The site on this IS200-like transposase protein from Verrucomicrobiota poses a mixed chemical problem. Its strands and helices present aromatic rings alongside histidines, acids and bases, so a binder has to cover nonpolar surface without burying polar groups that have no partner. Here the task falls to an 86-residue minibinder. All structures and binding outcomes are computed predictions, and none has been measured.

Target sequence: MHLPHLTPFSRHPLLFITCCTAGRKPLLASANAHALLESIWRKSAAIDGWYVGYYLLMPDHVHFFARPAHTAKLLSAWIKSWKSISSRRLMADGLTIAPVWQADYFDHFIRTSSSYREKCEYVKNNPVRKNLSLDSAGWPYQGTLHELKFENAG

Starting binder: QHESLFDLLDDFIDSNGNNRQRRFLHRHARDIRRFFRFARRHHHHHFHFSSDDADFFYDLFGFFFFDDYGGDEADEFFRAVIEALQ

The two are predicted to dock like this:
Amino acid sequence: MHLPHLTPFSRHPLLFITCCTAGRKPLLASANAHALLESIWRKSAAIDGWYVGYYLLMPDHVHFFARPAHTAKLLSAWIKSWKSISSRRLMADGLTIAPVWQADYFDHFIRTSSSYREKCEYVKNNPVRKNLSLDSAGWPYQGTLHELKFENAG
Amino acid sequence: QHESLFDLLDDFIDSNGNNRQRRFLHRHARDIRRFFRFARRHHHHHFHFSSDDADFFYDLFGFFFFDDYGGDEADEFFRAVIEALQ
């Protein structure tokens, strides 16, 4: 097996991940999209070994923080899996057509606690910068599934 | 023809940018190349992206480069990206 550097700086690295809809279609800022992605990601730790922490849905992309367990699937395999499942569920409305997601994703290792704090704050303010919400707390399409700590190797 | 968005930006900064922008580009070349490959999958060559695309790139760029590389340096570099691609 070719290892994709699962733990370059800590036993359980923390990742910041962005995924975009195909063609930047505004599919994600809805109660339906929020509920289905949350339900999928809530199961990711048990099924795929990936713990999703804070996440925020914009209309055409999602930002989330994640950390793998020791036995986690490859990042690419996990992302492909939840994109596939979410695409099928989003297309169930009969109005959304394939492809739902851009095939790629962007990932970034978080190397310091200050970087983690600043990136979380930046993500939380994204809807305010885009004039979609008056304050960050008022944006409904966000949540935290697992508490991720930078110094927590465990 | 453009080989990559990175090469276009590199050429633009050599001609129109400053030393801080050029050093930032080369210091972070791997991450910037990965970022542009990701971002470019939505766009064709020769695209002018001065609207929603520019805002998307700015927000995403900030997530990857802000506090790790100094906010002012990252912002100054991103202005060069916008100018080069207009």
């Amino acid at each position: 097996m070719h290892l994709p550097h699962l733990t370059p700086f800590s036993r359980h690295p923390l990742l910041f991940i962005t995924c975009c809809t195909a063609g930047r279609k505004p599919l994600l800022a809805s109660a339906n999209a929020h509920a289905l992605l949350e339900s999928i990601w809530r199961k990711s730790a048990a099924i795929d070994g990936w713990y999703v922490g804070y996440y925020l849905l914009m209309p055409d992309h999602v930002h989330f923080f994640a950390r793998p367990a020791h036995t986690a699937k490859l990042l690419s395999a996990w992302i492909k899996s939840w994109k596939s499942i979410s695409s099928r569920r989003l297309m169930a409305d009969g109005l959304t057509i394939a492809p739902v997601w851009q095939a790629d994703y962007f990932d970034h290792f978080i190397r310091t606690s200050s970087s983690y704090r600043e990136k979380c704050e930046y993500v939380k303010n994204n809807p305010v910068r885009k004039n979609l919400s008056l304050d960050s707390a008022g944006w409904p399409y966000q949540g935290t599934l697992h508490e991720l700590k930078f110094e927590n190797a465990g | 023809q453009h080989e990559s968005l990175f090469d276009l930006l590199d050429d633009f900064i050599d001609s129109n940018g400053n030393n801080r922008q050029r050093r930032f580009l080369h210091r972070h070349a791997r991450d910037i190349r990965r970022f542009f490959r990701f971002a470019r999958r939505h766009h064709h060559h020769h695209f002018h992206f001065s609207s929603d695309d520019a805002d998307f790139f700015y927000d995403l760029f900030g997530f990857f480069f802000f506090d790790d590389y100094g906010g002012d340096e990252a912002d100054e570099f991103f202005r060069a990206v916008i100018e080069a691609l207009q």

The starting design has no reliably predicted binding mode. It is the first incumbent, the best design so far, on which each variant is built and against which it is judged.

## Variant 1

D53N+D55F+F56L lowers predicted affinity. The mutations remove two negative charges from the binder's third helix and shift a phenyl ring along by one position. Neither design settles convincingly on the target, so contacts cannot explain the decline.

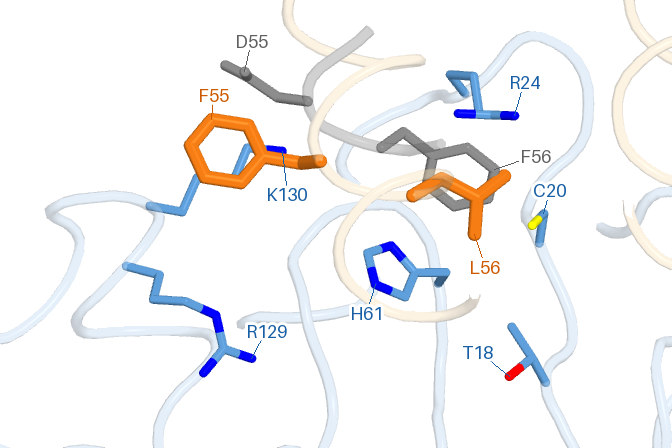
F56L and D55F near target Thr18, Cys20, Arg24, His61, Arg129 and Lys130, with old side chains gray, new ones orange and target residues blue. These views use one predicted model apiece and draw its polar contacts as dashes; some don't hold up in repeat predictions, and the text doesn't count them.

## Variant 2

D52H+Y58S+D59R also comes out behind in the prediction. The same helix loses two acids and an aromatic ring while gaining an arginine. Again the placement is too uncertain to interpret, and the starting design stays.

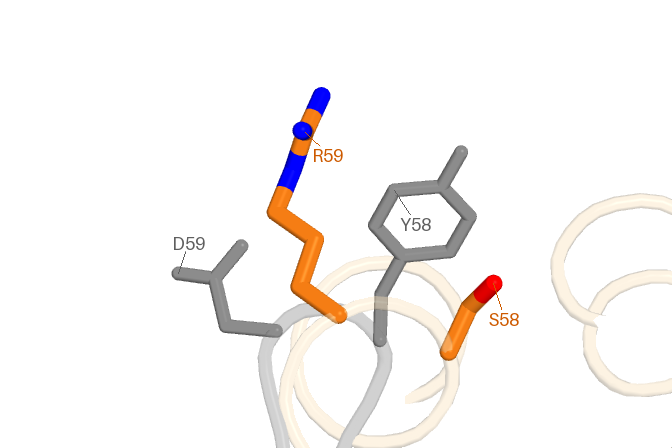
D59R and Y58S, with the old binder laid onto the new pose and no target residue close enough to draw.

## Variant 3

With F56L+G62V+F64D, predicted affinity increases, and the variant becomes the incumbent. A defined binding mode now appears. Binder Leu56 grazes target Thr18, Cys20, His61 and His63, binder Val62 rests against target Tyr122, and binder Asp64 hydrogen-bonds to target His108.

Valine offers a nonpolar side chain where glycine has none, and aspartate can accept a hydrogen bond where phenylalanine cannot. Either could help, but the credit belongs to the set.

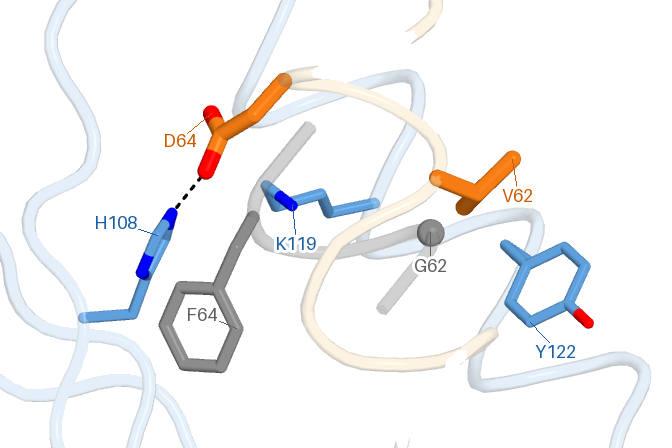
F64D and G62V with target His108, Lys119 and Tyr122, the old binder laid onto the new pose.

## Variant 4

F38L decreases predicted affinity. In the incumbent, Phe38 on the binder's second helix lies against target Cys20, Gln102, Asp104, Tyr105 and Phe106, and its backbone hydrogen-bonds to Gln102. With leucine, the binding mode becomes uncertain. Since leucine is also hydrophobic, this patch probably needs the breadth or flatness of the ring.

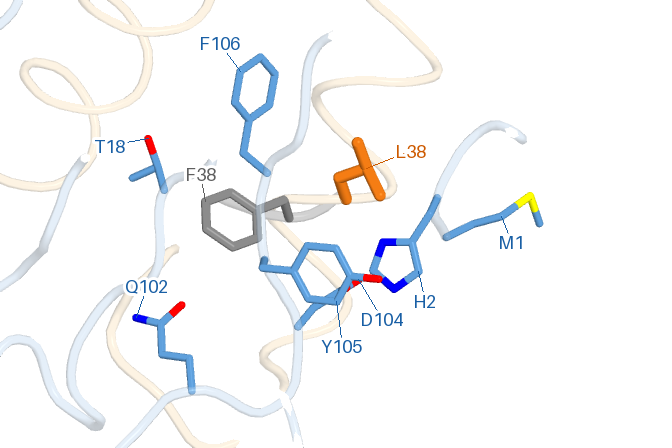
F38L with target Thr18, Gln102, Asp104, Tyr105 and Phe106.

## Variant 5

F35W falls far behind in the prediction. Binder Phe35 sits against target Phe106, and tryptophan in its place leaves no dependable model of the complex. The larger indole may not fit there, or it may disturb the binder's own helix packing.

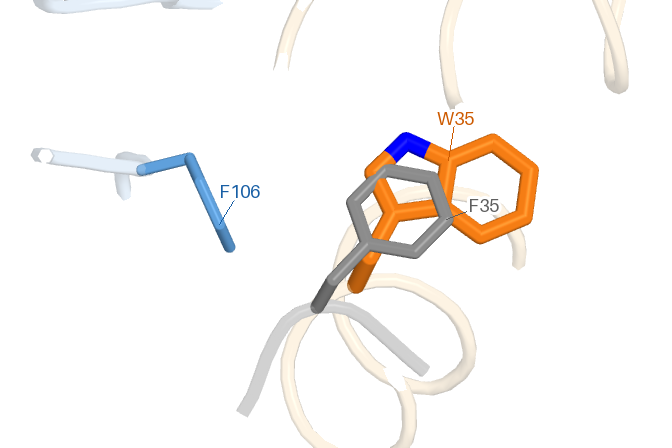
F35W beside target Phe106.

## Variant 6

Predicted affinity drops sharply with F38V+D52N+F63Y, and the binder loses its defined placement. Valine removes the ring at binder position 38. Asparagine cannot keep binder Asp52's salt bridge to target Lys130, though it also removes a like charge near target Asp60. Tyrosine adds a hydroxyl to binder Phe63, which lies along target Glu118, Lys119 and Tyr122. The F38L result makes position 38 a suspect, but the effects cannot be separated.

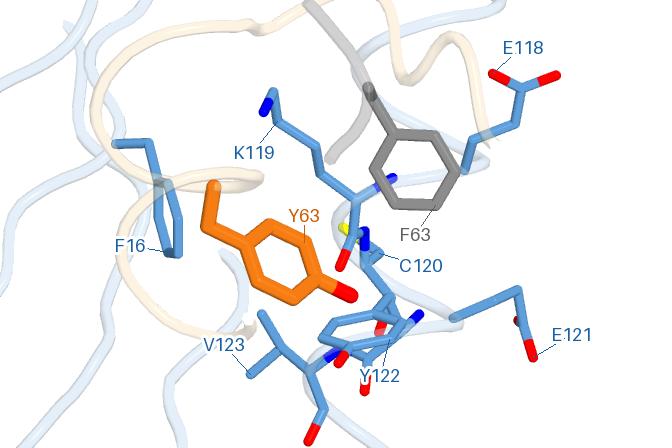
F63Y laid onto the earlier design's pose, with target Phe16, Glu118, Lys119, Tyr122 and Val123.

## Variant 7

Y58R comes out ahead in the prediction and is carried forward. Binder Tyr58 leans on target Tyr122, and arginine keeps that contact while adding a hydrogen bond to it. A long side chain with a polar tip plausibly suits both the ring and the hydroxyl of a tyrosine. Elsewhere, binder Leu56 settles against target His61, while binder His42 lets go of target Cys20, Arg24 and Gln102, so the gain may not be purely local.

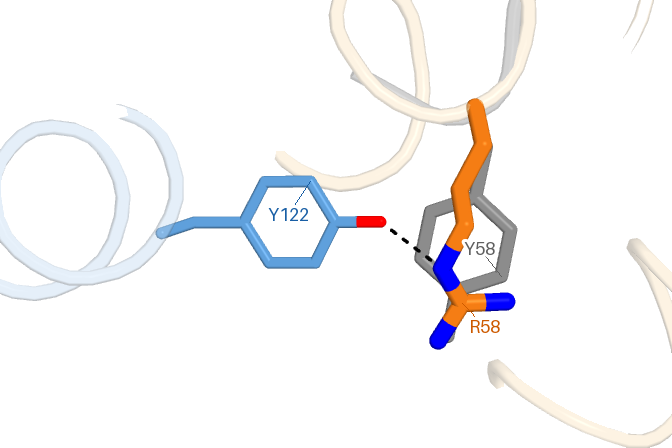
Y58R beside target Tyr122.

## Variant 8

For D31L+V62F, predicted affinity decreases. Binder Asp31 only brushes target Phe106, whereas leucine reaches both Phe106 and His108. At binder position 62, phenylalanine meets target Tyr122 as valine does. Binder His42 also regains contact with target Cys20 and Gln102. These richer contacts do not explain the loss, and the incumbent stands.

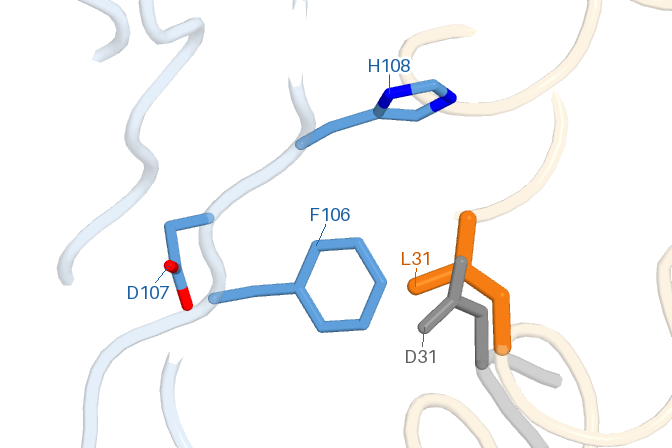
D31L with target Phe106, Asp107 and His108.

## Variant 9

L56F+D68H brings a large fall in predicted affinity, and the binding mode is no longer well defined. Binder Leu56 touches target His61, while binder Asp68 has no consistent partner on the target. The restored phenyl ring may crowd the strand surface, although a contribution from D68H cannot be excluded.

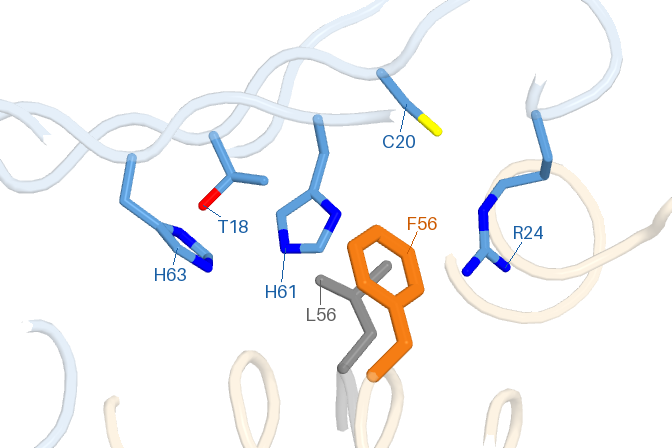
L56F with target Thr18, Cys20, Arg24, His61 and His63.

## Variant 10

L60H increases predicted affinity and gives a new incumbent. Binder Leu60 contacts target Phe16 and Phe106, with a backbone hydrogen bond to target Lys119. Histidine keeps all of this and extends to target Thr18 and His108, hydrogen-bonding to Thr18 through its side chain and to His108 through its backbone. Neighboring binder Asp59 also comes against target His63.

The imidazole seems well matched to a spot that is both aromatic and polar, since it offers a flat face to the rings and a nitrogen to the threonine hydroxyl.

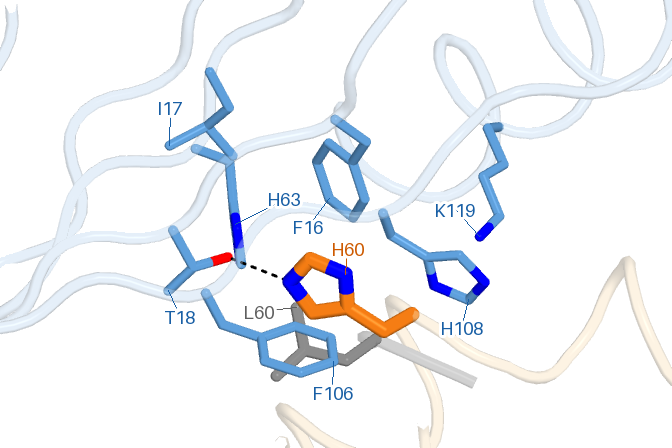
L60H with target Phe16, Thr18, His63, Phe106, His108 and Lys119.

## Variant 11

F38N comes out far behind in the prediction. Binder Asn38 touches target Tyr105 and hydrogen-bonds to its backbone, but gives up the ring's contacts with Cys20, Asp104 and Phe106 and the backbone bond to Gln102. Binder Arg34 loses its packing against target Phe106 and its bond to the Asp107 backbone, and binder His60 loses its packing against target Thr18. A new salt bridge from binder Asp64 to target Lys119 does not compensate. As with leucine, the likely cause is the missing ring, which appears to seat its neighbors too.

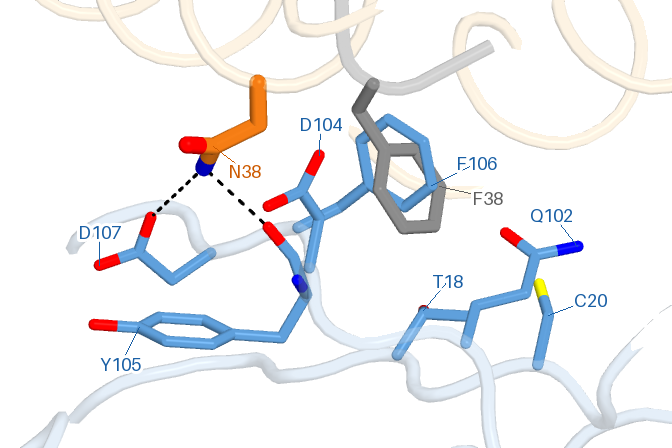
F38N with target Cys20, Gln102, Asp104, Tyr105 and Phe106.

## Variant 12

Predicted affinity decreases steeply with R34I. Binder Arg34 lies against target Phe106 and holds target Asp107 through both a salt bridge and a hydrogen bond to its backbone. Isoleucine keeps only the Phe106 contact, and the backbone bond from binder Phe38 to target Gln102 also disappears. The charged tip therefore seems to supply something that nonpolar contact cannot replace.

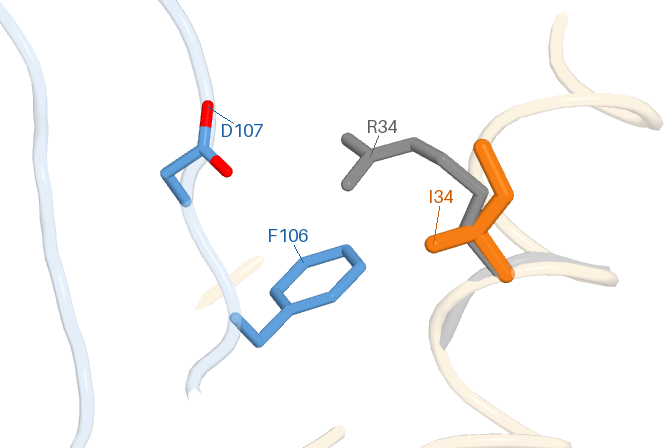
R34I with target Phe106 and Asp107.

## Variant 13

F35Y+H60Y+D64E trails the incumbent by a wide margin in the prediction. No trustworthy pose remains. Each mutation enlarges a binder residue already in contact: Phe35 at target Phe106, His60 among target Phe16, Thr18, Phe106 and His108, and Asp64, which here hydrogen-bonds to target His108 and pairs with Arg111. Crowding is a reasonable inference, but no single mutation can be blamed.

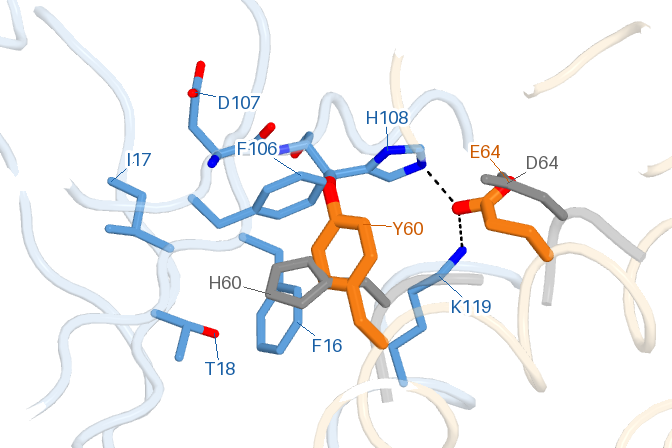
H60Y and D64E with target Phe16, Thr18, Phe106, His108 and Lys119.

## Variant 14

H43N+F63A raises predicted affinity, and both mutations are kept. Binder position 43 lies in a loop and has no lasting target contact before or after. Binder Ala63, despite its size, still meets target Glu118, Lys119 and Tyr122, as phenylalanine does.

The interface shifts around them. Binder His42 gains contact with target Gln102, binder Asp52 with target Arg24, and the backbone of binder Asp55 hydrogen-bonds to target Arg129. Meanwhile, binder Phe38 and Arg58 lose their hydrogen bonds to target Gln102 and Tyr122 respectively, and binder Asp53 loses a salt bridge to target Arg24. Alanine may let the helices sit closer, though its effect is not isolated from that of H43N.

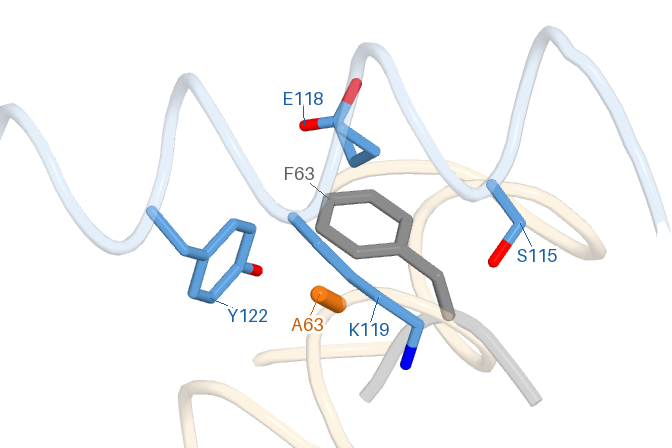
F63A with target Ser115, Glu118, Lys119 and Tyr122.

## Variant 15

Q1M+D67E comes out behind in the prediction. The binder's first residue makes no persistent target contact in either form. Binder Asp67 hydrogen-bonds to target Ser114, and the longer glutamate extends this bonding to Thr112 and Ser115. Binder Asp53 recovers its salt bridge to target Arg24, but binder Asp59 slips off target His63 and binder Ala63 off target Glu118. The added bonds may cost some fit along the helix.

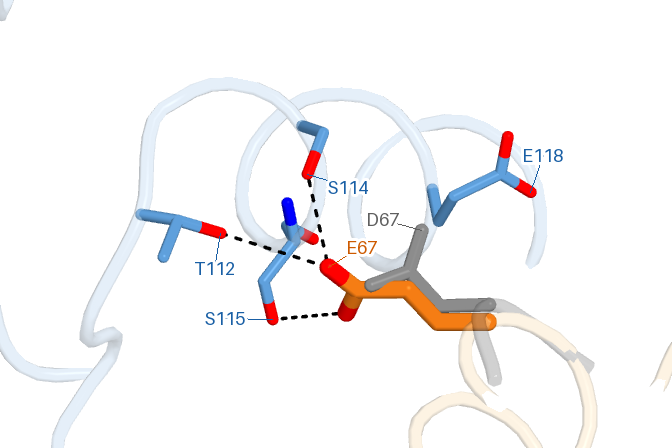
D67E, from the double mutant, with target Thr112, Ser114, Ser115 and Glu118.

## Variant 16

D67E alone also decreases predicted affinity, so the incumbent remains. Binder Glu67 again bonds to target Ser114 and Ser115, including the Ser115 backbone, and binder Asp64 gains a hydrogen bond to target His108. The backbone bond from binder Asp55 to target Arg129 is lost. In both Glu67 variants a contact earlier in the helix gives way, which suggests that the extra length nudges the helix out of position.

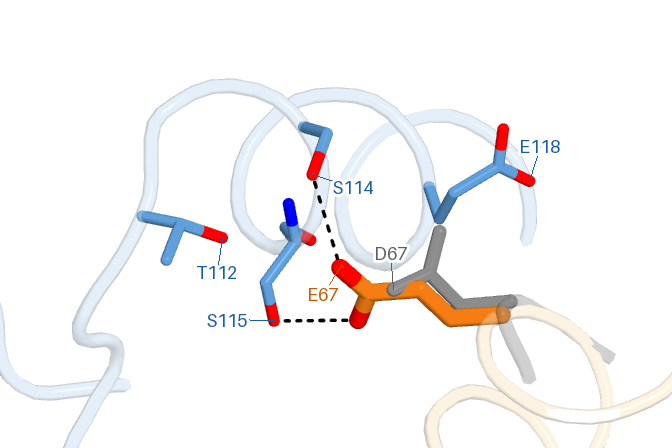
D67E alone, with target Thr112, Ser114, Ser115 and Glu118.

## Variant 17

R40T+R41H leaves predicted affinity about the same and is not adopted. Binder position 40 has no regular target partner in either design. Binder Arg41 forms a salt bridge with target Asp104, which histidine replaces with a hydrogen bond while staying in contact. Binder Asp53 pairs with target Arg24, and binder His42 leaves target Cys20. The target's Asp104 appears to accept either kind of polar partner.

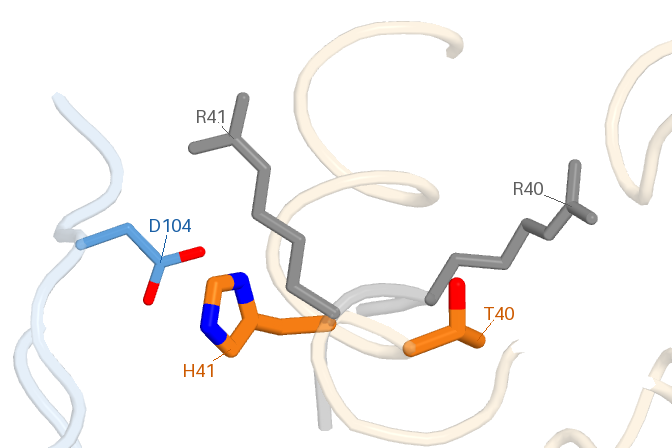
R41H and R40T with target Asp104.

## What this target asks of a binder

The best design overall is variant 14, which carries H43N+F56L+Y58R+L60H+G62V+F63A+F64D. It comes out far ahead of the starting design in the prediction, with a confidently modelled interface.

Final binder: QHESLFDLLDDFIDSNGNNRQRRFLHRHARDIRRFFRFARRHNHHHFHFSSDDADLFRDHFVADFFDDYGGDEADEFFRAVIEALQ

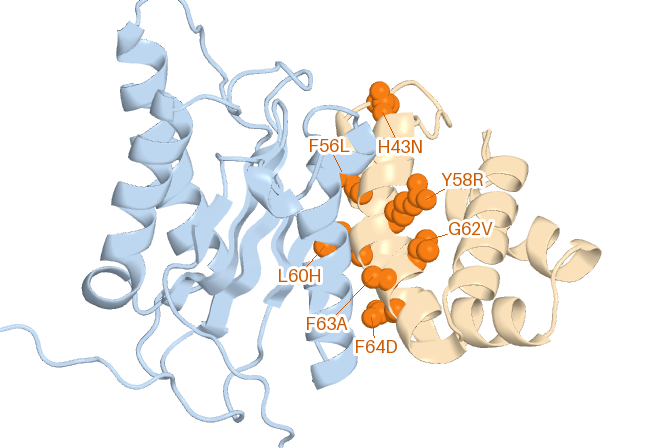
The final complex, with the target pale blue, the binder pale orange and side chains that differ from the start as orange spheres.

On the binder's second helix, the predictions favor phenylalanine at position 38, spanning target Cys20, Asp104, Tyr105 and Phe106, and arginine at 34 to hold target Asp107. Phenylalanine is preferred to tryptophan at 35, against target Phe106. Position 41 seems more permissive, with arginine or histidine facing target Asp104.

On the third helix, they favor histidine over leucine at 60, where it meets target Phe16, Phe106 and His108 and bonds to Thr18. Arginine is preferred to tyrosine at 58, beside target Tyr122, and aspartate to glutamate at 67, beside target Ser114. Leu56, Val62, Ala63 and Asp64 are supported only in combination with other mutations, but they suggest compact side chains along this face. In the final model, binder Asp31, Asp52 and Asp64 pair with target Arg111, Lys130 and Lys119 respectively, and binder Asp55 and Asp59 both pair with target Arg129, though none of these salt bridges is tested alone.

The predictions argue against removing the ring at 38, making 34 nonpolar, or enlarging side chains that already touch the target merely to add contacts. Extra contacts accompany several of the variants predicted to bind more weakly, so a new one is worth having only if the rest of the interface stays seated.